Q: The target is a CdiI immunity protein domain-containing protein from Kitasatospora, with this sequence: MGWTAWDIPGWHDDPRLREFYKNAFHPELIDDIGVYRAEARAEDDHAARLRVSLDYLLERRPASVKEWWSLTRYSFRSEDELYAYLQELHDHFYGGRAEAPIAP

The starting binder is this nanobody, numbered sequentially along its chain: QVQLVESGGGLVQAGGSLRLSCAASRSTLSEYSVGWYRQAPGKQRELVADIFSRGRTSYADSVKGRFTIARDNAKNTAYLQMNSLKPEDTAVYYCNAIRFGRGVEELWGQGTQVTVSS

Here is the predicted structure of the unmutated complex.
């Protein structure tokens, strides 16, 4: 059975989390993904869920590139490329990376 | 309110062809990235083809070489040409359109059934 966004922690409870994954990675918006940094770092339940969801993705690496394309419309060339990008995004939101990652 | 209308679905024998249409009534579809999704009973909805506003296309591996997504800006319509249909293609097909500029605007159709008999 394949992976869906339904498996992301918080997906059922947080409409803004659903919006983030469905829109922020879209090919026409992904160059501006850095605008979500403030939202990701806020001291509220949504920010906490966003961090948990991104940690889940990086820890489990559950989505194939095909499943990710179905969710976001962004087509990575491999799972390694997808998860490298997500790691750079995590570093930008929560770590020491000053600039938002550039989508390949 | 329905903003996209799919048509062209139906029953077809394996090996046959169908052309799905997605017409917009209140939006200029050429400004949108258009995607076709499908969902079979008991299965996850999956993207099968998309066409960006600037014309680039992408396809799921399961349909490459058989399906072609296109748009006709004069008719404000996007199409999915489906050739060499297989029973595995049986699903409800949904048209999706997304535009970014002054915020996100996403449009969905209500779906059209495609049934491929063996």
């Amino acid at each position: 059975m394949g992976w869906t966004a339904w498996d992301i922690p918080g997906w059922h409870d947080d409409p803004r989390l659903r919006e983030f994954y469905k829109n922020a990675f879209h090919p026409e918006l992904i160059d501006d993904i850095g605008v979500y940094r403030a939202e990701a770092r806020a001291e509220d339940d949504h920010a906490a869920r966003l961090r948990v969801s991104l940690d889940y993705l990086l820890e489990r690496r559950p989505a194939s590139v095909k499943e990710w394309w179905s969710l976001t419309r962004y087509s990575f060339r491999s799972e390694d490329e997808l998860y490298a990008y997500l790691q750079e995004l995590h570093d930008h939101f929560y770590g020491g990376r000053a600039e938002a990652p550039i989508a390949p | 309110q329905v903003q996209l209308v799919e048509s062209g679905g139906g029953l077809v024998q394996a090996g046959g062809s169908l052309r799905l249409s997605c017409a917009a009534s209140r939006s200029t579809l050429s400004e949108y990235s258009v995607g076709w999704y499908r969902q079979a009973p008991g299965k996850q909805r999956e993207l099968v083809a998309d066409i960006f506003s600037r014309g680039r296309t992408s396809y799921a591996d399961s349909v490459k070489g058989r399906f072609t997504i296109a748009r006709d800006n004069a008719k404000n319509t996007a199409y999915l040409q489906m050739n060499s249909l297989k029973p595995e293609d049986t699903a409800v097909y949904y048209c999706n359109a997304i535009r970014f500029g002054r915020g996100v605007e996403e449009l969905w159709g209500q779906g059209t059934q495609v049934t491929v008999s063996s």

A: All structures and effects here are computed predictions, with no laboratory measurement behind them.

Q: The first mutant combines D50L and S58T in CDR2 with F100T in CDR3. D50 hydrogen-bonds to the target's W69 and forms a salt bridge with its R73, S58 lies against W69, and F100 covers the target's H26, E28 and L29. Would the complex be more or less stable?

A: Far less stable, by prediction, so the starting design remains the reference. No reliable pose emerges. Leucine cannot pair with arginine and threonine covers less surface than a phenyl ring, so either could contribute.

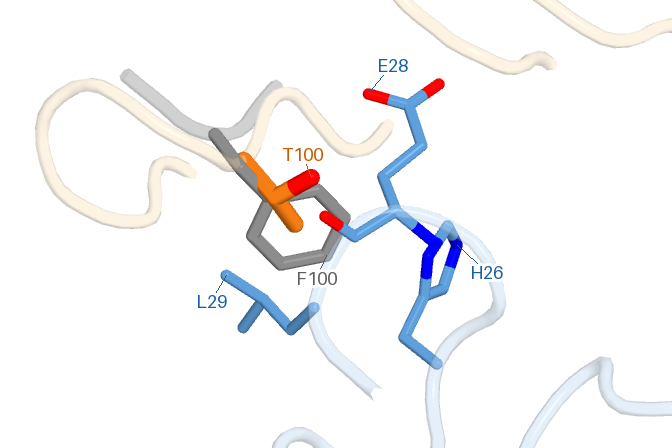
F100T is overlaid on the reference pose near H26, E28 and L29, with the old side chain gray, the new one orange and target residues blue. Only one of the repeated predictions is pictured each time, with dashes for its possible hydrogen bonds; the text counts only contacts that most of the models share.

Q: Next come G35Y, in CDR1, and S58I. G35 grazes the target's R73, while S58 rests on its W69. Is this mutant a weaker or stronger partner?

A: Much weaker, the prediction suggests, and its placement is uncertain. Glycine has no side chain, so a tyrosine here may crowd R73, though S58I could also matter.

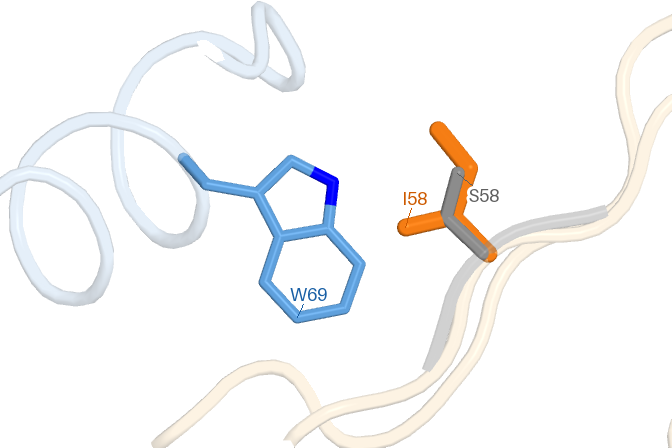
S58I is overlaid on the reference pose beside the target's W69.

Q: F52, in CDR2, sits against the target's P27, and F100 against its H26, E28 and L29. What happens to affinity with F52K and F100M?

A: Predicted affinity falls steeply, with no convincing complex. Both rings give way to flexible chains, one of them charged, which may fit this target loop poorly.

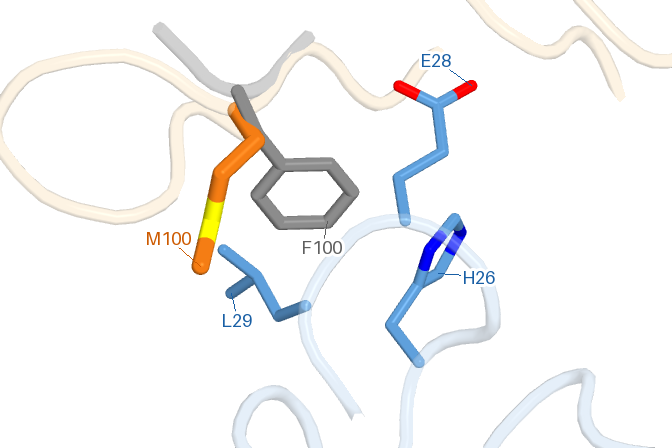
F100M is overlaid on the reference pose by the target's H26, E28 and L29.

Q: V34 in CDR1 brushes the target's R73, S53 in CDR2 hydrogen-bonds to its E28, and E106 in CDR3 just reaches its K22. Does binding survive V34F, S53A and E106K intact?

A: No, it is predicted to weaken greatly, leaving no dependable pose. Phenylalanine may be too bulky, alanine lacks the hydroxyl, and lysine could repel K22. Their shares cannot be separated.

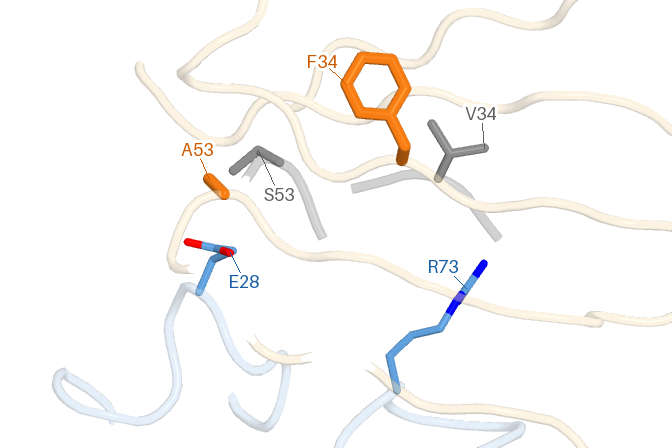
S53A and V34F appear with the target's E28 and R73.

Q: How should S58W with F100S rank against the reference? S58 touches the target's W69, and F100 spans its H26, E28 and L29.

A: Far below it in predicted binding, with the arrangement unresolved. Serine would probably leave the patch under F100 bare, and tryptophan might not fit beside W69.

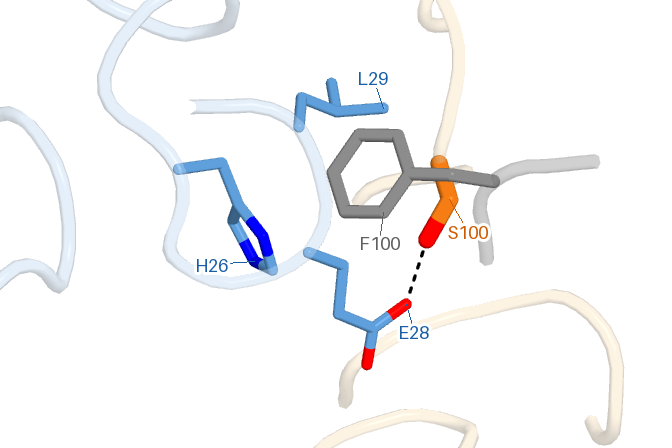
F100S is shown with the target's H26, E28 and L29.

Q: V34 skims the target's R73, R54 in CDR2 has no lasting contact, and S58 meets the target's W69. With V34I, R54K and S58M, would the complex be more or less stable?

A: More stable, as modelled, and this mutant becomes the reference. I34 still only skims R73 and K54 stays unengaged, while M58 lies against both W69 and the target's S75. Methionine's reach might help, but none of the mutations is isolated.

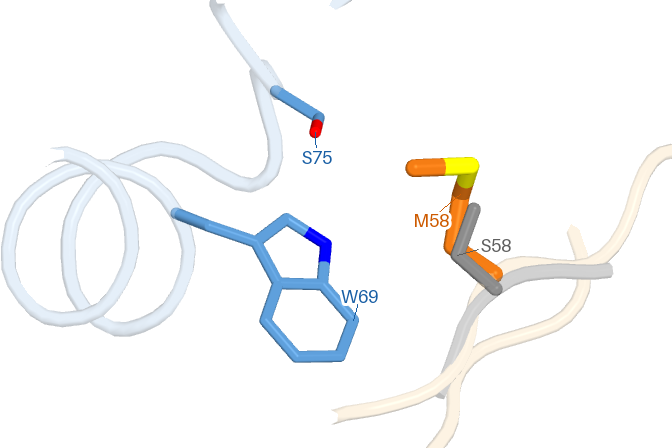
S58M is shown beside the target's W69 and S75.

Q: S53N alone replaces the serine that hydrogen-bonds to the target's E28. Is it a weaker or stronger partner?

A: Apparently neither, by prediction, so the reference stays. N53 makes only glancing contact with E28, suggesting that the serine's hydrogen bond is dispensable.

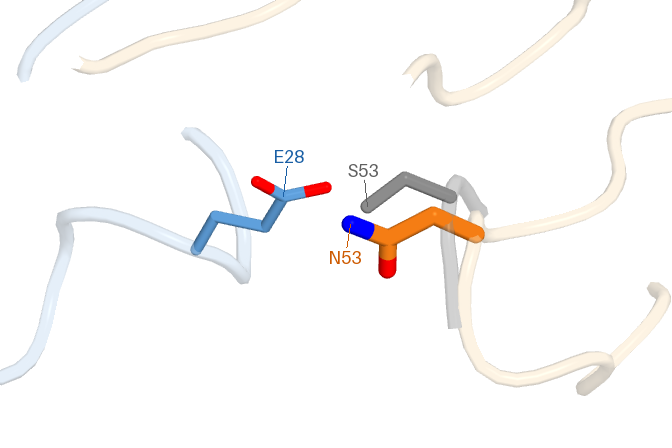
S53N is shown next to the target's E28.

Q: S33, in CDR1, hydrogen-bonds to the target's E28, G35 grazes its R73, and F100 now rests on its N23 as well as H26, E28 and L29. What do S33G, G35Q and F100L do to affinity?

A: Computed affinity drops sharply, and the binder finds no clear position. The lost hydroxyl, the added bulk near R73 and the missing ring are all plausible causes.

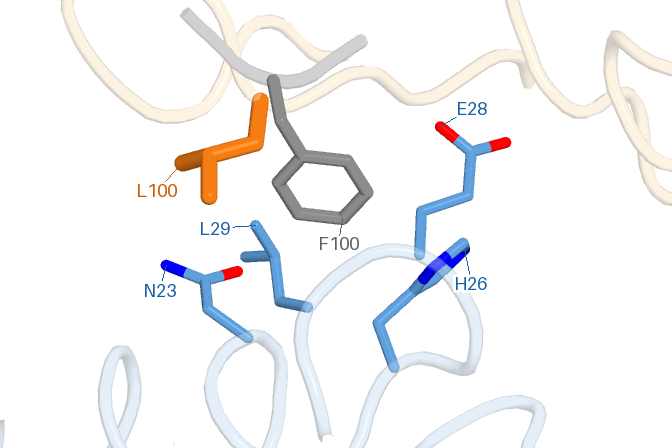
F100L is overlaid on the reference pose among the target's N23, H26, E28 and L29.

Q: S33 bonds to the target's E28, D50 hydrogen-bonds to its W69 and presses against W69 and R73, and F52 covers its P27. Does binding survive S33Y, D50T and F52I?

A: No, a large loss is predicted, without a trustworthy pose. Tyrosine may overfill the serine's space, and threonine removes the negative charge near R73. The effect of F52I itself is unknown.

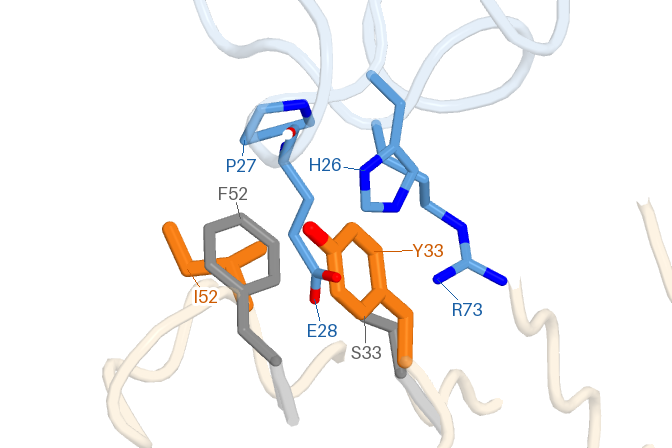
F52I and S33Y are overlaid on the reference pose near the target's H26, P27, E28 and R73.

Q: M58 lies on the target's W69 and S75, and E106 now forms a salt bridge with its K22. Where does a mutant with M58A and E106D rank?

A: Level with the reference in predicted binding, so neither mutation is kept. A58 still meets W69 but not S75, and D106 preserves the salt bridge. Unless the effects cancel, methionine's length is not essential and either acid suits K22.

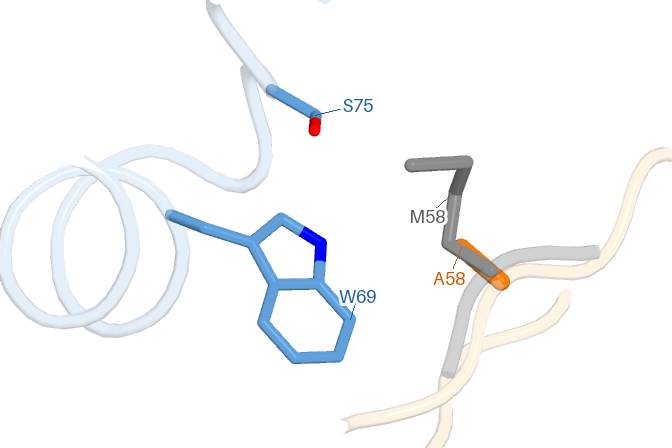
M58A is shown with the target's W69 and S75.

Q: G35D and F52W change the glycine at the edge of the target's R73 and the ring on its P27. Would the complex be more or less stable?

A: Much less stable, the prediction says, with no settled pose. Aspartate near arginine sounds attractive, but opposite charges help only if the side chain fits. It may not, and tryptophan may also be too large.

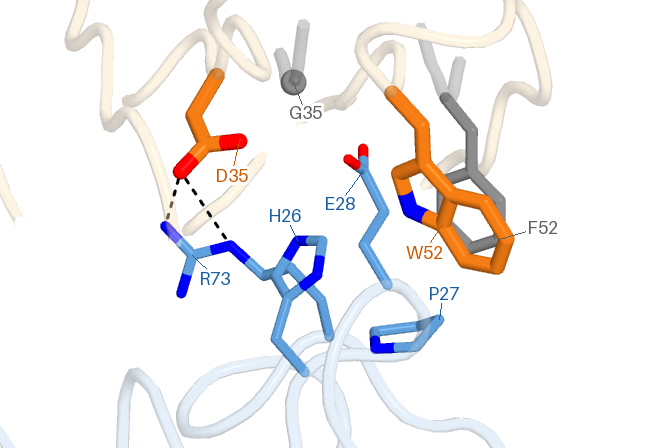
F52W and G35D appear with the target's H26, P27, E28 and R73.

Q: N96, in CDR3, hydrogen-bonds to the target's R73. Is N96K a weaker or stronger partner?

A: Far weaker, as computed, and this single mutation is enough to leave the pose in doubt. Asparagine can accept a hydrogen bond from arginine, whereas lysine cannot and brings a longer, positively charged chain that probably repels it.

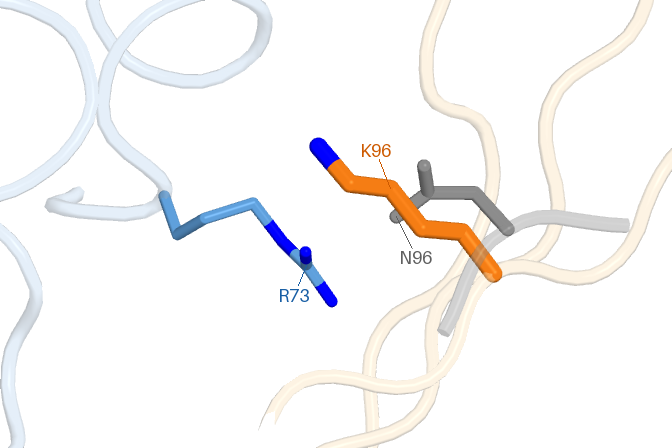
N96K is shown beside the target's R73.

Q: F52 rests on the target's P27, and S53 hydrogen-bonds to its E28. What happens to affinity with F52L and S53N together?

A: Predicted affinity rises, making this the reference. L52 keeps the P27 contact, N53 only brushes E28, and the binder's framework residue Y37 comes to lie against the target's R73. Since S53N alone changed little, F52L is the likely source, at least alongside N53. The smaller leucine may let the surfaces settle together.

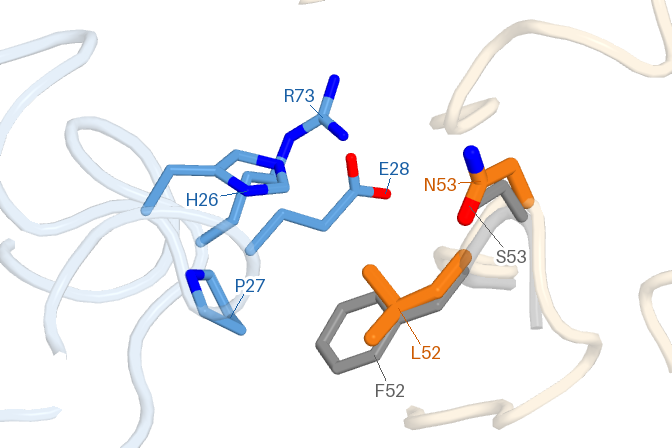
F52L and S53N appear with the target's H26, P27, E28 and R73.

Q: N53 has just that light contact with the target's E28. Does binding survive N53T intact?

A: Yes, and it is predicted to improve, so this mutant takes over as the reference. T53 nestles against E28 and hydrogen-bonds to it, with the backbone also taking part. The binder's S33 trades E28 for the target's H26, and Y37 no longer rests against R73. Threonine probably suits the site because it offers serine's hydroxyl plus a methyl group for a closer fit.

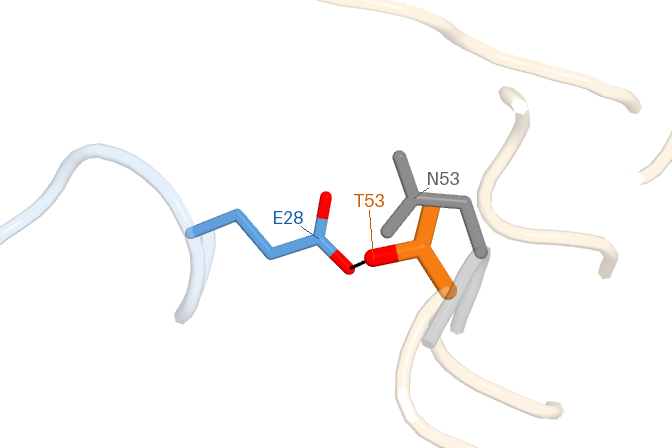
N53T is shown against the target's E28.

Q: S33 now hydrogen-bonds to the target's H26 and R73, and G35 borders R73. How does S33Q with G35E rank?

A: Far below the reference in predicted binding, with no credible placement. Both side chains can hydrogen-bond, but their length may be too much for the space near R73.

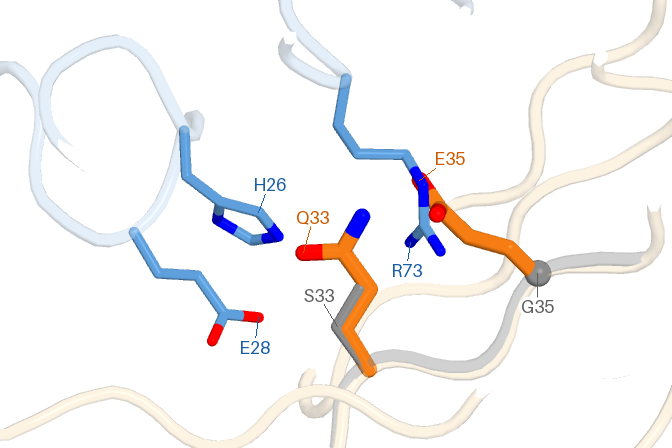
S33Q and G35E are overlaid on the reference pose near the target's H26, E28 and R73.

Q: S33H replaces that same serine, and D50M replaces the aspartate that bonds to the target's W69 and touches its R73. Would the complex be more or less stable?

A: Far less stable, as modelled, and the pose is undetermined. Histidine adds bulk and methionine removes the carboxylate, so either could disrupt the polar contacts around R73.

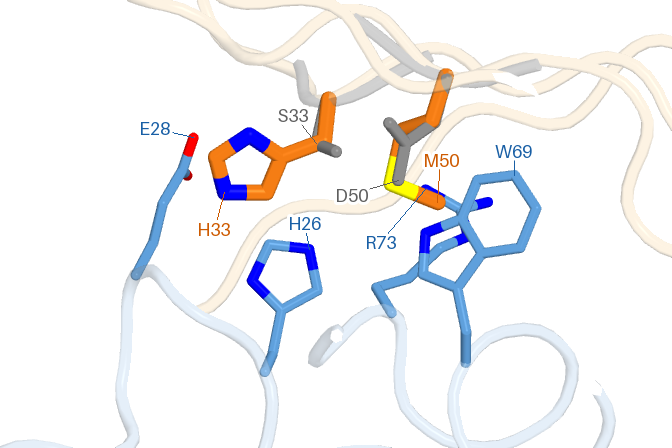
D50M and S33H are overlaid on the reference pose near the target's H26, E28, W69 and R73.

Q: In CDR3, I98 lightly touches the target's N23, H26 and R73, V104 sits on its N23, and E106 pairs with its K22. Do I98F, V104R and E106S make a weaker or stronger partner?

A: A much weaker one, by prediction. F98 lies against N23 and H26, and R104 still meets N23, but S106 loses the salt bridge and the binder's F100 comes off N23. The missing acid may matter, as may crowding by the larger side chains.

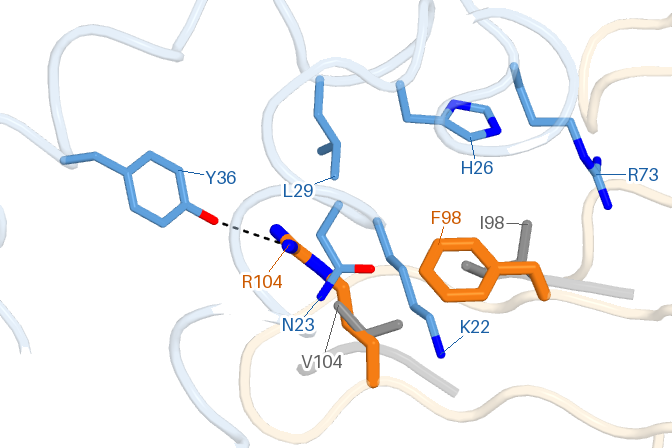
I98F and V104R appear with target residues including K22, N23, H26 and R73.

Q: F100 covers the target's N23, H26, E28 and L29. What happens to affinity when F100Y adds a hydroxyl to its ring?

A: Predicted affinity falls. Y100 still meets N23, H26 and L29 and gains a hydrogen bond to H26, but loses contact with E28. Accommodating the hydroxyl may shift the ring, costing more than the new bond returns.

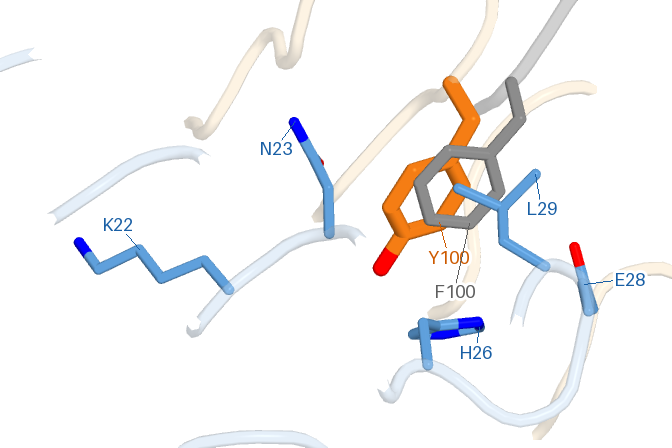
F100Y is shown among the target's K22, N23, H26, E28 and L29.

Q: D50 bonds to the target's W69 and touches its R73, while M58 rests on W69. Does binding survive D50W and M58W intact?

A: No, it is predicted to weaken severely, with no reliable pose, and the reference stands. The tryptophans probably overcrowd W69, and the negative charge near R73 is gone too.

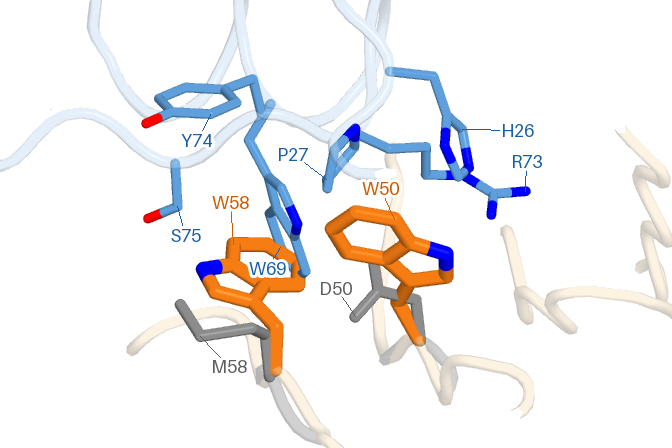
D50W and M58W are overlaid on the reference pose near target residues including W69, R73 and S75.

Q: Which design is best overall?

A: The N53T mutant, which differs from the start by V34I, F52L, S53T, R54K and S58M. Its predicted binding is far better than the starting design's, and its interface is modelled with confidence.

Its sequence is: QVQLVESGGGLVQAGGSLRLSCAASRSTLSEYSIGWYRQAPGKQRELVADILTKGRTMYADSVKGRFTIARDNAKNTAYLQMNSLKPEDTAVYYCNAIRFGRGVEELWGQGTQVTVSS

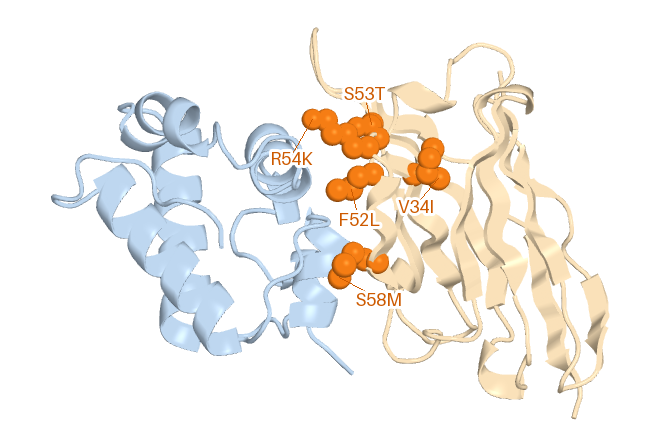
The whole final complex is shown with the target pale blue, the binder pale orange and side chains that differ from the start as orange spheres.

Q: What does this target want from a binder?

A: The predictions favor compact polar partners around the target's R73: the binder's S33, D50 and N96, with G35 leaving room. Lysine at 96 is strongly disfavored. Every mutant altering 33, 35 or 50 also fares badly, though always with other mutations present.

Along the target's loop from H26 to L29, they favor leucine at binder position 52 against P27, threonine at 53 against E28, and phenylalanine at 100, where even tyrosine is worse. An acid at 106 suits the target's K22, and V104 rests on its N23. Position 58 appears to accept methionine or alanine against the target's W69.

The binder's framework contributes too, though it is never varied. L47 lies against the target's W69, S70 and R73, Y37 hydrogen-bonds to S70 and R73, Q44 meets G2 and T4, and E46 pairs with K66.

Overall, the predictions favor modest changes in shape, and argue against positive charge or added bulk near R73 and against giving up the phenyl ring at position 100.